The target, a DUF1828 domain-containing protein from Vagococcus: MTYAELLLLSDHYDDEKEFLGDGYFRLRQKDGQHYELAYLKADACGTTSVNPQITVEVIDKKVRAVSLLDLFSTPVRNISESEATETLLEQELVALVLKFKAAKDL

The starting binder, a nanobody: QVQLVESGGGLVRTGGSLRLSCAASGSTVKNLIFKWYRQAPGLQREWIATINSRGRINYASSVEGRFTGSRENEETVYLYLNNLEPEDTAVYYCEVFVIGLEEFYWGQGTQVTVSS

Backbone model:
């Protein structure tokens, strides 16, 4: 994703999750370089679980996926950035961004 | 082209308060995301707050509870600095992102000096 896309999404979503269609969307700025994008689904206990949450890092206006957490999947996924996971993290980020854009027709 | 002017800095004693402002002007002043930063001499620029185009505000944890942002209108935002300490001494900058142009602009900064 581009930094411009990230900022566009940050203008349409916030750190309080929002129900859209069949799940919840959340986007929050963690600090000057990190944002979290999350899709969340209701579980059987009446809480929500991330499916997934992806943390991105912004350096020199370039966006890079650095971790993924999925507490809804079986088994759960907790993926950190490495040479082996770089392609997976970017593919998951592309999918999540498309989901965010589709939910608000962006 | 967008131009930014920060103002409201000055010398204030510990425990004092200031209101900073950032005003955008130019060819387009709609759909602006404002960010506040500060930079003390010899340190990296520190993110303070983001004010989105609808007025929603996110704060850095270091200033949450003491600093309050607000959006007066589409082209002007404020940052209220309360309970100031000497460690808050810095040049305060605003940055704007113009969503439709995908362009970034910086102001020249306003100096805040907190004396003990």
């Amino acid at each position: 994703m581009t930094y411009a896309e990230l900022l566009l999404l940050s203008d349409h979503y916030d750190d309080e999750k929002e129900f859209l269609g069949d799940g919840y969307f959340r986007l929050r700025q963690k600090d000057g370089q990190h944002y979290e994008l999350a899709y969340l689904k209701a579980d059987a206990c009446g809480t929500t679980s991330v499916n997934p949450q992806i943390t991105v890092e912004v350096i020199d206006k370039k966006v890079r996926a650095v971790s993924l957490l999925d507490l809804f999947s079986t088994p759960v996924r907790n993926i950190s950035e490495s040479e082996a996971t770089e392609t997976l993290l970017e593919q998951e980020l592309v999918a999540l961004v498309l989901k965010f854009k589709a939910a608000k027709d962006l | 082209q967008v131009q930014l002017v920060e103002s409201g800095g000055g010398l204030v004693r510990t425990g004092g308060s200031l209101r900073l402002s950032c005003a955008a002007s130019g060819s387009t002043v709609k759909n602006l995301i404002f960010k506040w930063y500060r930079q003390a001499p010899g340190l990296q620029r520190e993110w303070i707050a983001t004010i989105n185009s609808r007025g929603r505000i996110n704060y850095a944890s270091s200033v949450e509870g003491r600093f309050t942002g607000s959006r007066e209108n589409e082209e002007t935002v404020y940052l209220y600095l309360n309970n100031l300490e000497p460690e808050d001494t810095a040049v305060y900058y605003c940055e704007v992102f113009v969503i439709g142009l995908e362009e970034f602009y910086w102001g020249q900064g306003t100096q805040v000096t907190v004396s003990s």

The site comprised a helical stretch of the target (Y3 to H12), an acidic loop (D14, D15) and nearby strands (Q29, Y35). Binder I33, F97, E102 and F104 covered target Y3, A4 and L7, while binder N52, S53 and I99 surrounded target D11. Binder R56 paired with the loop, and K35, W47 and T50 reached the strands. Numbering is sequential along each chain. Every structure and outcome described here was computed, not measured.

The first design combined S53H and F104L, and the modelled interface deteriorated sharply. S53 in CDR2 had hydrogen-bonded to target D11, and F104 in CDR3 had rested against target Y3, L7 and K61. The variant could not be placed reliably, leaving its contacts unknown.

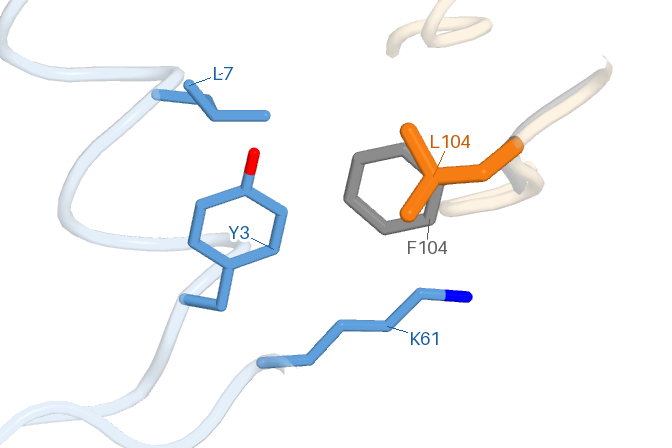
F104L beside target Y3, L7 and K61, with the old side chain gray, the new one orange and target residues blue. These views use one predicted model apiece and draw its polar contacts as dashes; the description keeps to bonds found in a majority of the models.

N52H with R54Q was predicted to be beneficial. Where asparagine had only leaned on target D11, histidine hydrogen-bonded to it and to the target S10 backbone, which binder R56 now also engaged. Position 54 gave up only glancing contacts, so the added hydrogen bonds plausibly explained the gain. This design became the parent sequence.

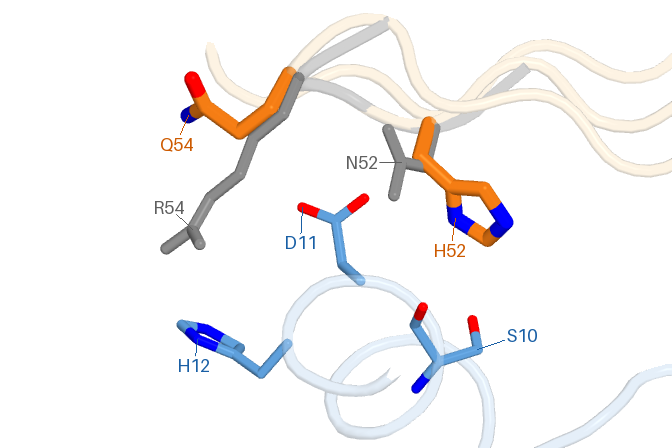
N52H and R54Q beside target S10, D11 and H12.

S53L, R56E and F97A together were predicted to be strongly deleterious. No dependable pose emerged, but the mutations removed a hydroxyl at target D11, reversed the charge paired with target D14 and took away the ring covering target A4 and L7. Any of these could have been responsible.

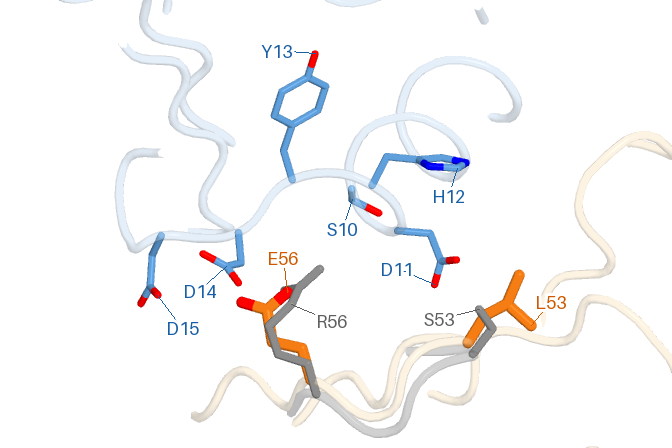
R56E and S53L beside the target stretch from S10 to D15.

With I33L and S53E, the modelled interface deteriorated. Isoleucine in CDR1 had packed against target L7 and D11, which leucine merely grazed. E53 kept its backbone hydrogen bond to target D11 but brought a negative charge close to that aspartate, a likely source of repulsion.

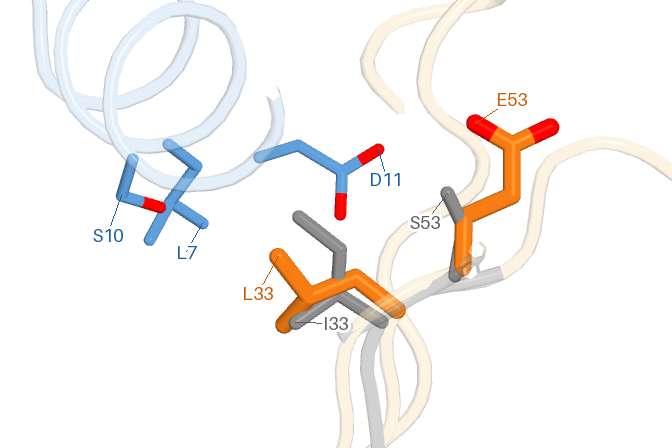
I33L and S53E near target L7, S10 and D11.

Pairing K35Y with E102M caused a large predicted deterioration. Binder K35 in CDR1 had hydrogen-bonded to target Y3 and Y35, and binder E102 had touched target A4. A rigid ring may have been a poor substitute for the flexible lysine, although the pose was too uncertain to tell.

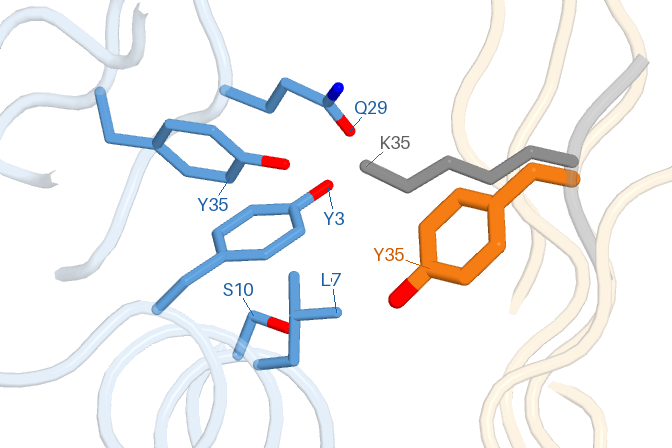
Binder K35Y among target Y3, L7, Q29 and Y35.

I33L with H52N was predicted to be deleterious. Leucine again made only light contact, and asparagine lost histidine's hydrogen bonds to target S10 and D11. Binder R56 also released the backbone of target S10 and Y13, suggesting that position 52 influenced how the arginine sat.

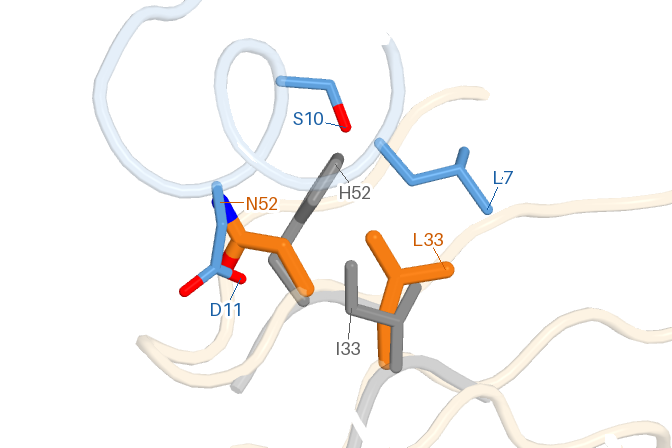
H52N and I33L near target L7, S10 and D11.

R56T and I99K made the modelled interface deteriorate markedly. K99 in CDR3 gained a salt bridge to target D11 and packing against target L8. The short threonine, however, lost arginine's backbone hydrogen bonds and its salt bridge to target D14. A new ion pair on the helix apparently could not replace that hold on the loop.

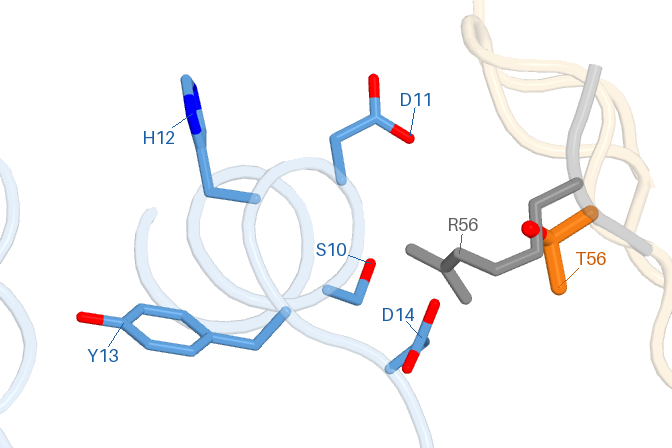
R56T beside the target stretch from S10 to D14.

The design carrying F97R and I99F was predicted to be far poorer than the parent sequence. F97 had covered target A4 and L7, and I99 had lain against target D11. The variant had no trustworthy pose, but a charged side chain would be expected to suit the nonpolar patch badly.

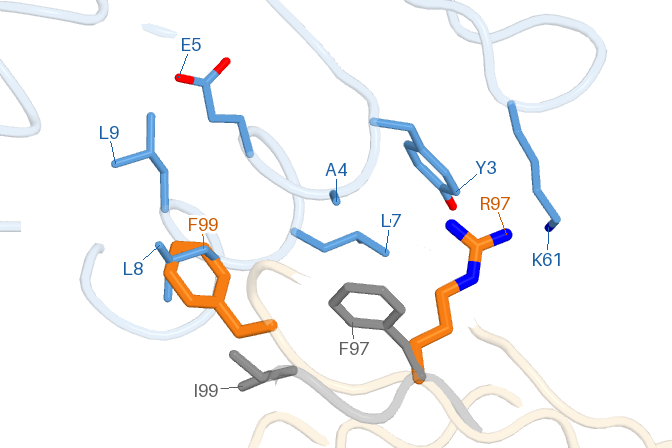
I99F and F97R, laid onto the parent sequence's pose, near target Y3, A4, L7 and L8.

K35F with S53Y was also strongly deleterious in the prediction. Phenylalanine traded lysine's hydrogen bonds to the target tyrosines for packing on target L7. Y53 retained the backbone hydrogen bond to target D11, but those from the serine side chain and binder H52 disappeared. Aromatic packing seemed a poor exchange for these polar contacts.

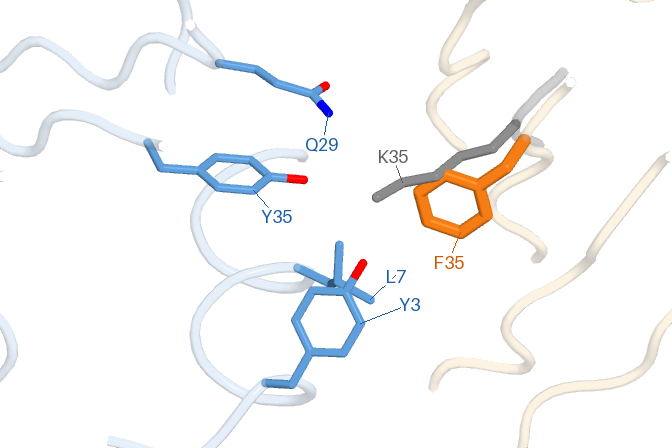
Binder K35F among target Y3, L7, Q29 and Y35.

With I33L, I57T and E102D, the modelled interface improved. L33 again only skimmed the helix, position 57 made no lasting contact before or after, and D102 met target A4 as glutamate had. Binder H52 gained packing on target D11, but the contacts offered little explanation otherwise. All three mutations entered the parent sequence, including I33L, previously seen only in poorer designs.

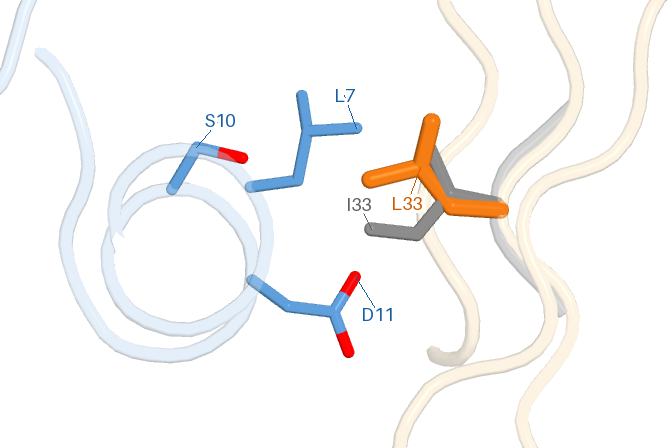
I33L near target L7, S10 and D11.

Combining R56I and I99Y brought a steep predicted deterioration. Isoleucine could supply neither arginine's charge for target D14 nor its hydrogen bonds, and tyrosine added bulk where I99 had met target D11. Without a reliable pose, the new contacts remained unknown.

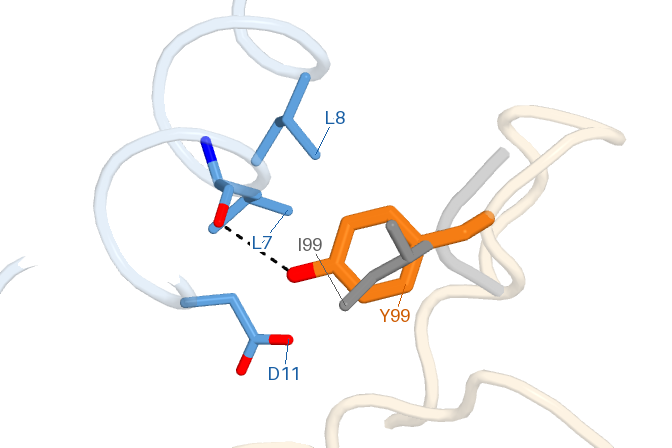
I99Y near target L7, L8 and D11.

H52N with L101E was predicted to be deleterious. Position 101 had no stable contact in either form. As in the earlier reversion, asparagine lost the hydrogen bonds to target S10 and D11, and binder R56 let go of the target backbone, making H52N the likelier cause.

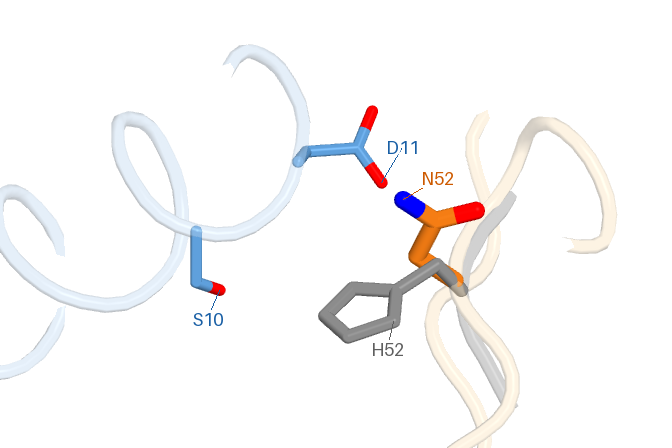
H52N beside target S10 and D11.

With K35P and R56E, the modelled interface deteriorated greatly. Proline abandoned target Y3 and Y35, while glutamate replaced the salt bridge to target D14 with a close approach of like charges. Binder T50 also lost its hydrogen bond to target Q29. Added packing of binder L33 on target D11 evidently did not compensate.

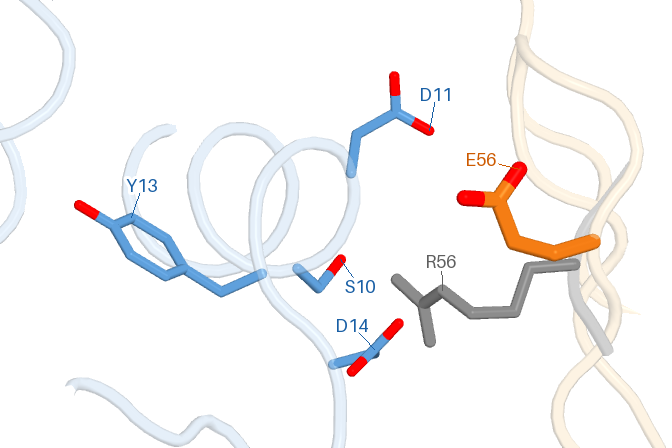
R56E near target S10, D11, Y13 and D14.

F97E and D102L, both in CDR3, were together predicted to be highly deleterious. Both original side chains had touched target A4, and the phenylalanine had also covered target L7. The variant's placement was too uncertain to define new contacts, but a carboxylate would probably have been costly to bury against these nonpolar residues.

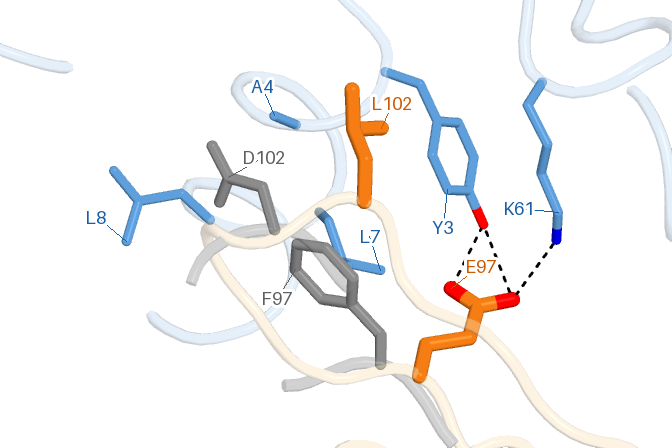
F97E and D102L near target Y3, A4, L7, L8 and K61.

H52S and N58Q were together predicted to be beneficial. N58 in CDR2 had scarcely reached target Q29, whereas glutamine, one methylene longer, hydrogen-bonded to the backbone of target L27 and Q29 and lay against target D14 and D15. S52 kept only packing on target D11. Binder R56 shifted its hydrogen bonding from the backbone of target S10 and Y13 to that of H12, and binder Q54 also bonded to target H12. These gains apparently outweighed the losses, which included a salt bridge between binder E95 and target K61. Both mutations joined the parent sequence.

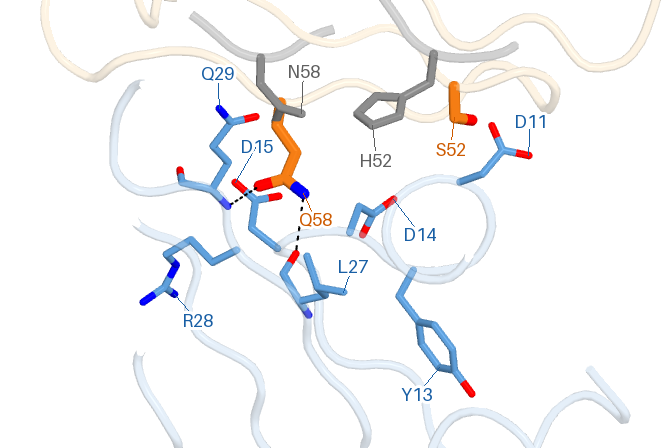
N58Q and H52S near target D11, D14, D15, L27 and Q29.

When S52Y, Q54Y and F97I were combined, the modelled interface deteriorated severely. S52 had sat against target D11, Q54 had hydrogen-bonded to target H12, and F97 had covered target A4 and L7. Two large rings may have crowded CDR2, or isoleucine may have covered the helix less well, but no credible pose was available to distinguish these possibilities.

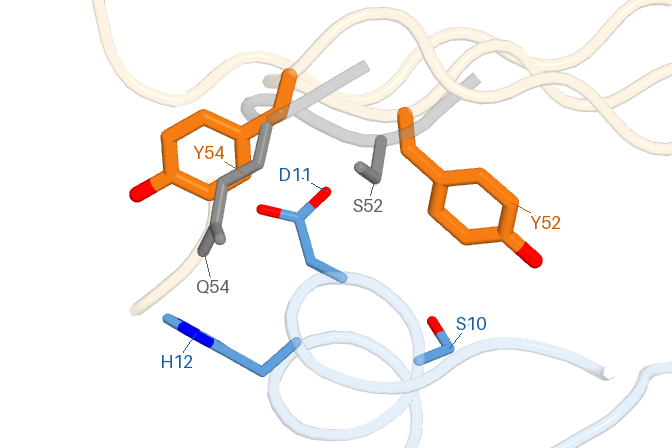
S52Y and Q54Y near target S10, D11 and H12.

S52N, Q58N and L101T were jointly predicted to be strongly deleterious. N52 touched target D11 as serine had, and position 101 still made no lasting contact. The shorter N58 lost glutamine's hydrogen bonds to the strand backbone and only brushed target D15 and Q29, while binder Q54 and R56 both released target H12. The reach of glutamine probably mattered, although asparagine at 52 may also have disturbed its neighbours.

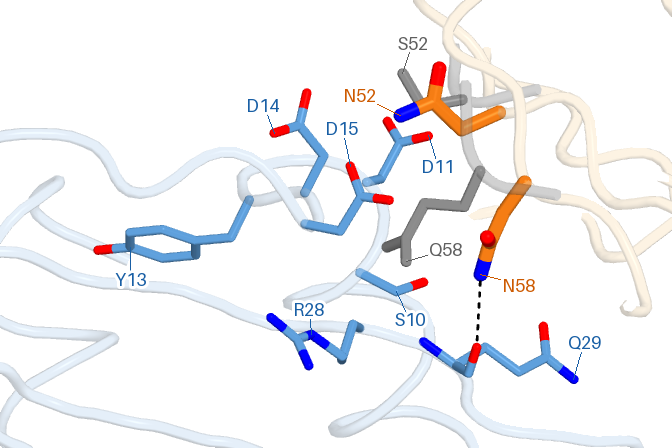
Q58N and S52N near target D11, D14, D15, R28 and Q29.

The best design overall was the one that introduced H52S and N58Q. It differed from the start by I33L, N52S, R54Q, I57T, N58Q and E102D, and its interface was confidently modelled and greatly improved.

The final binder: QVQLVESGGGLVRTGGSLRLSCAASGSTVKNLLFKWYRQAPGLQREWIATISSQGRTQYASSVEGRFTGSRENEETVYLYLNNLEPEDTAVYYCEVFVIGLDEFYWGQGTQVTVSS

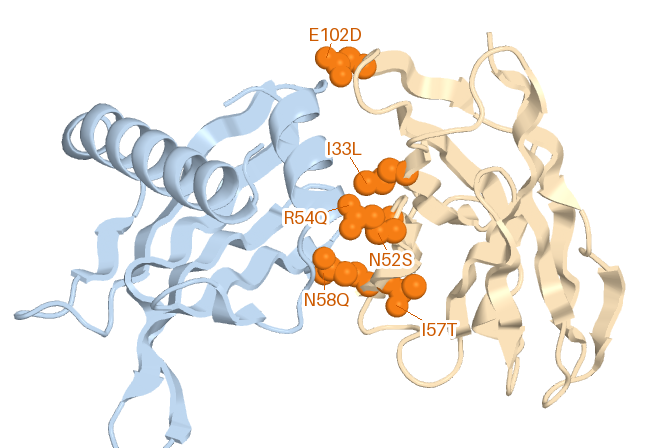
The whole final complex, with the target pale blue, the binder pale orange and the side chains that differ from the start as orange spheres.

The predictions favored a binder that covered the nonpolar part of the target helix with CDR3 and met the acidic stretch beyond it with hydrogen-bond donors and a positive charge from CDR2. On the helix, this meant phenylalanines at binder positions 97 and 104 over target Y3, A4 and L7, with a small hydroxyl at 53 and isoleucine at 99 beside target D11. At the loop and strands, it meant arginine at 56 for target D14 and E18, glutamine at 58 to reach the backbone of target L27 and Q29, and lysine at 35 for target Y35, supported by binder W47 and T50 at target Q29. Designs with histidine or serine at 52 fared better than those with asparagine, and glutamine at 54 could engage target H12.

The predictions disfavored acidic side chains at binder positions 53 and 56, close to the target aspartates, along with charged or smaller residues at 97, bulky replacements at 53 and 99, and any loss of K35 or R56. Because every design changed several residues at once, these preferences remained inferences from combinations of mutations.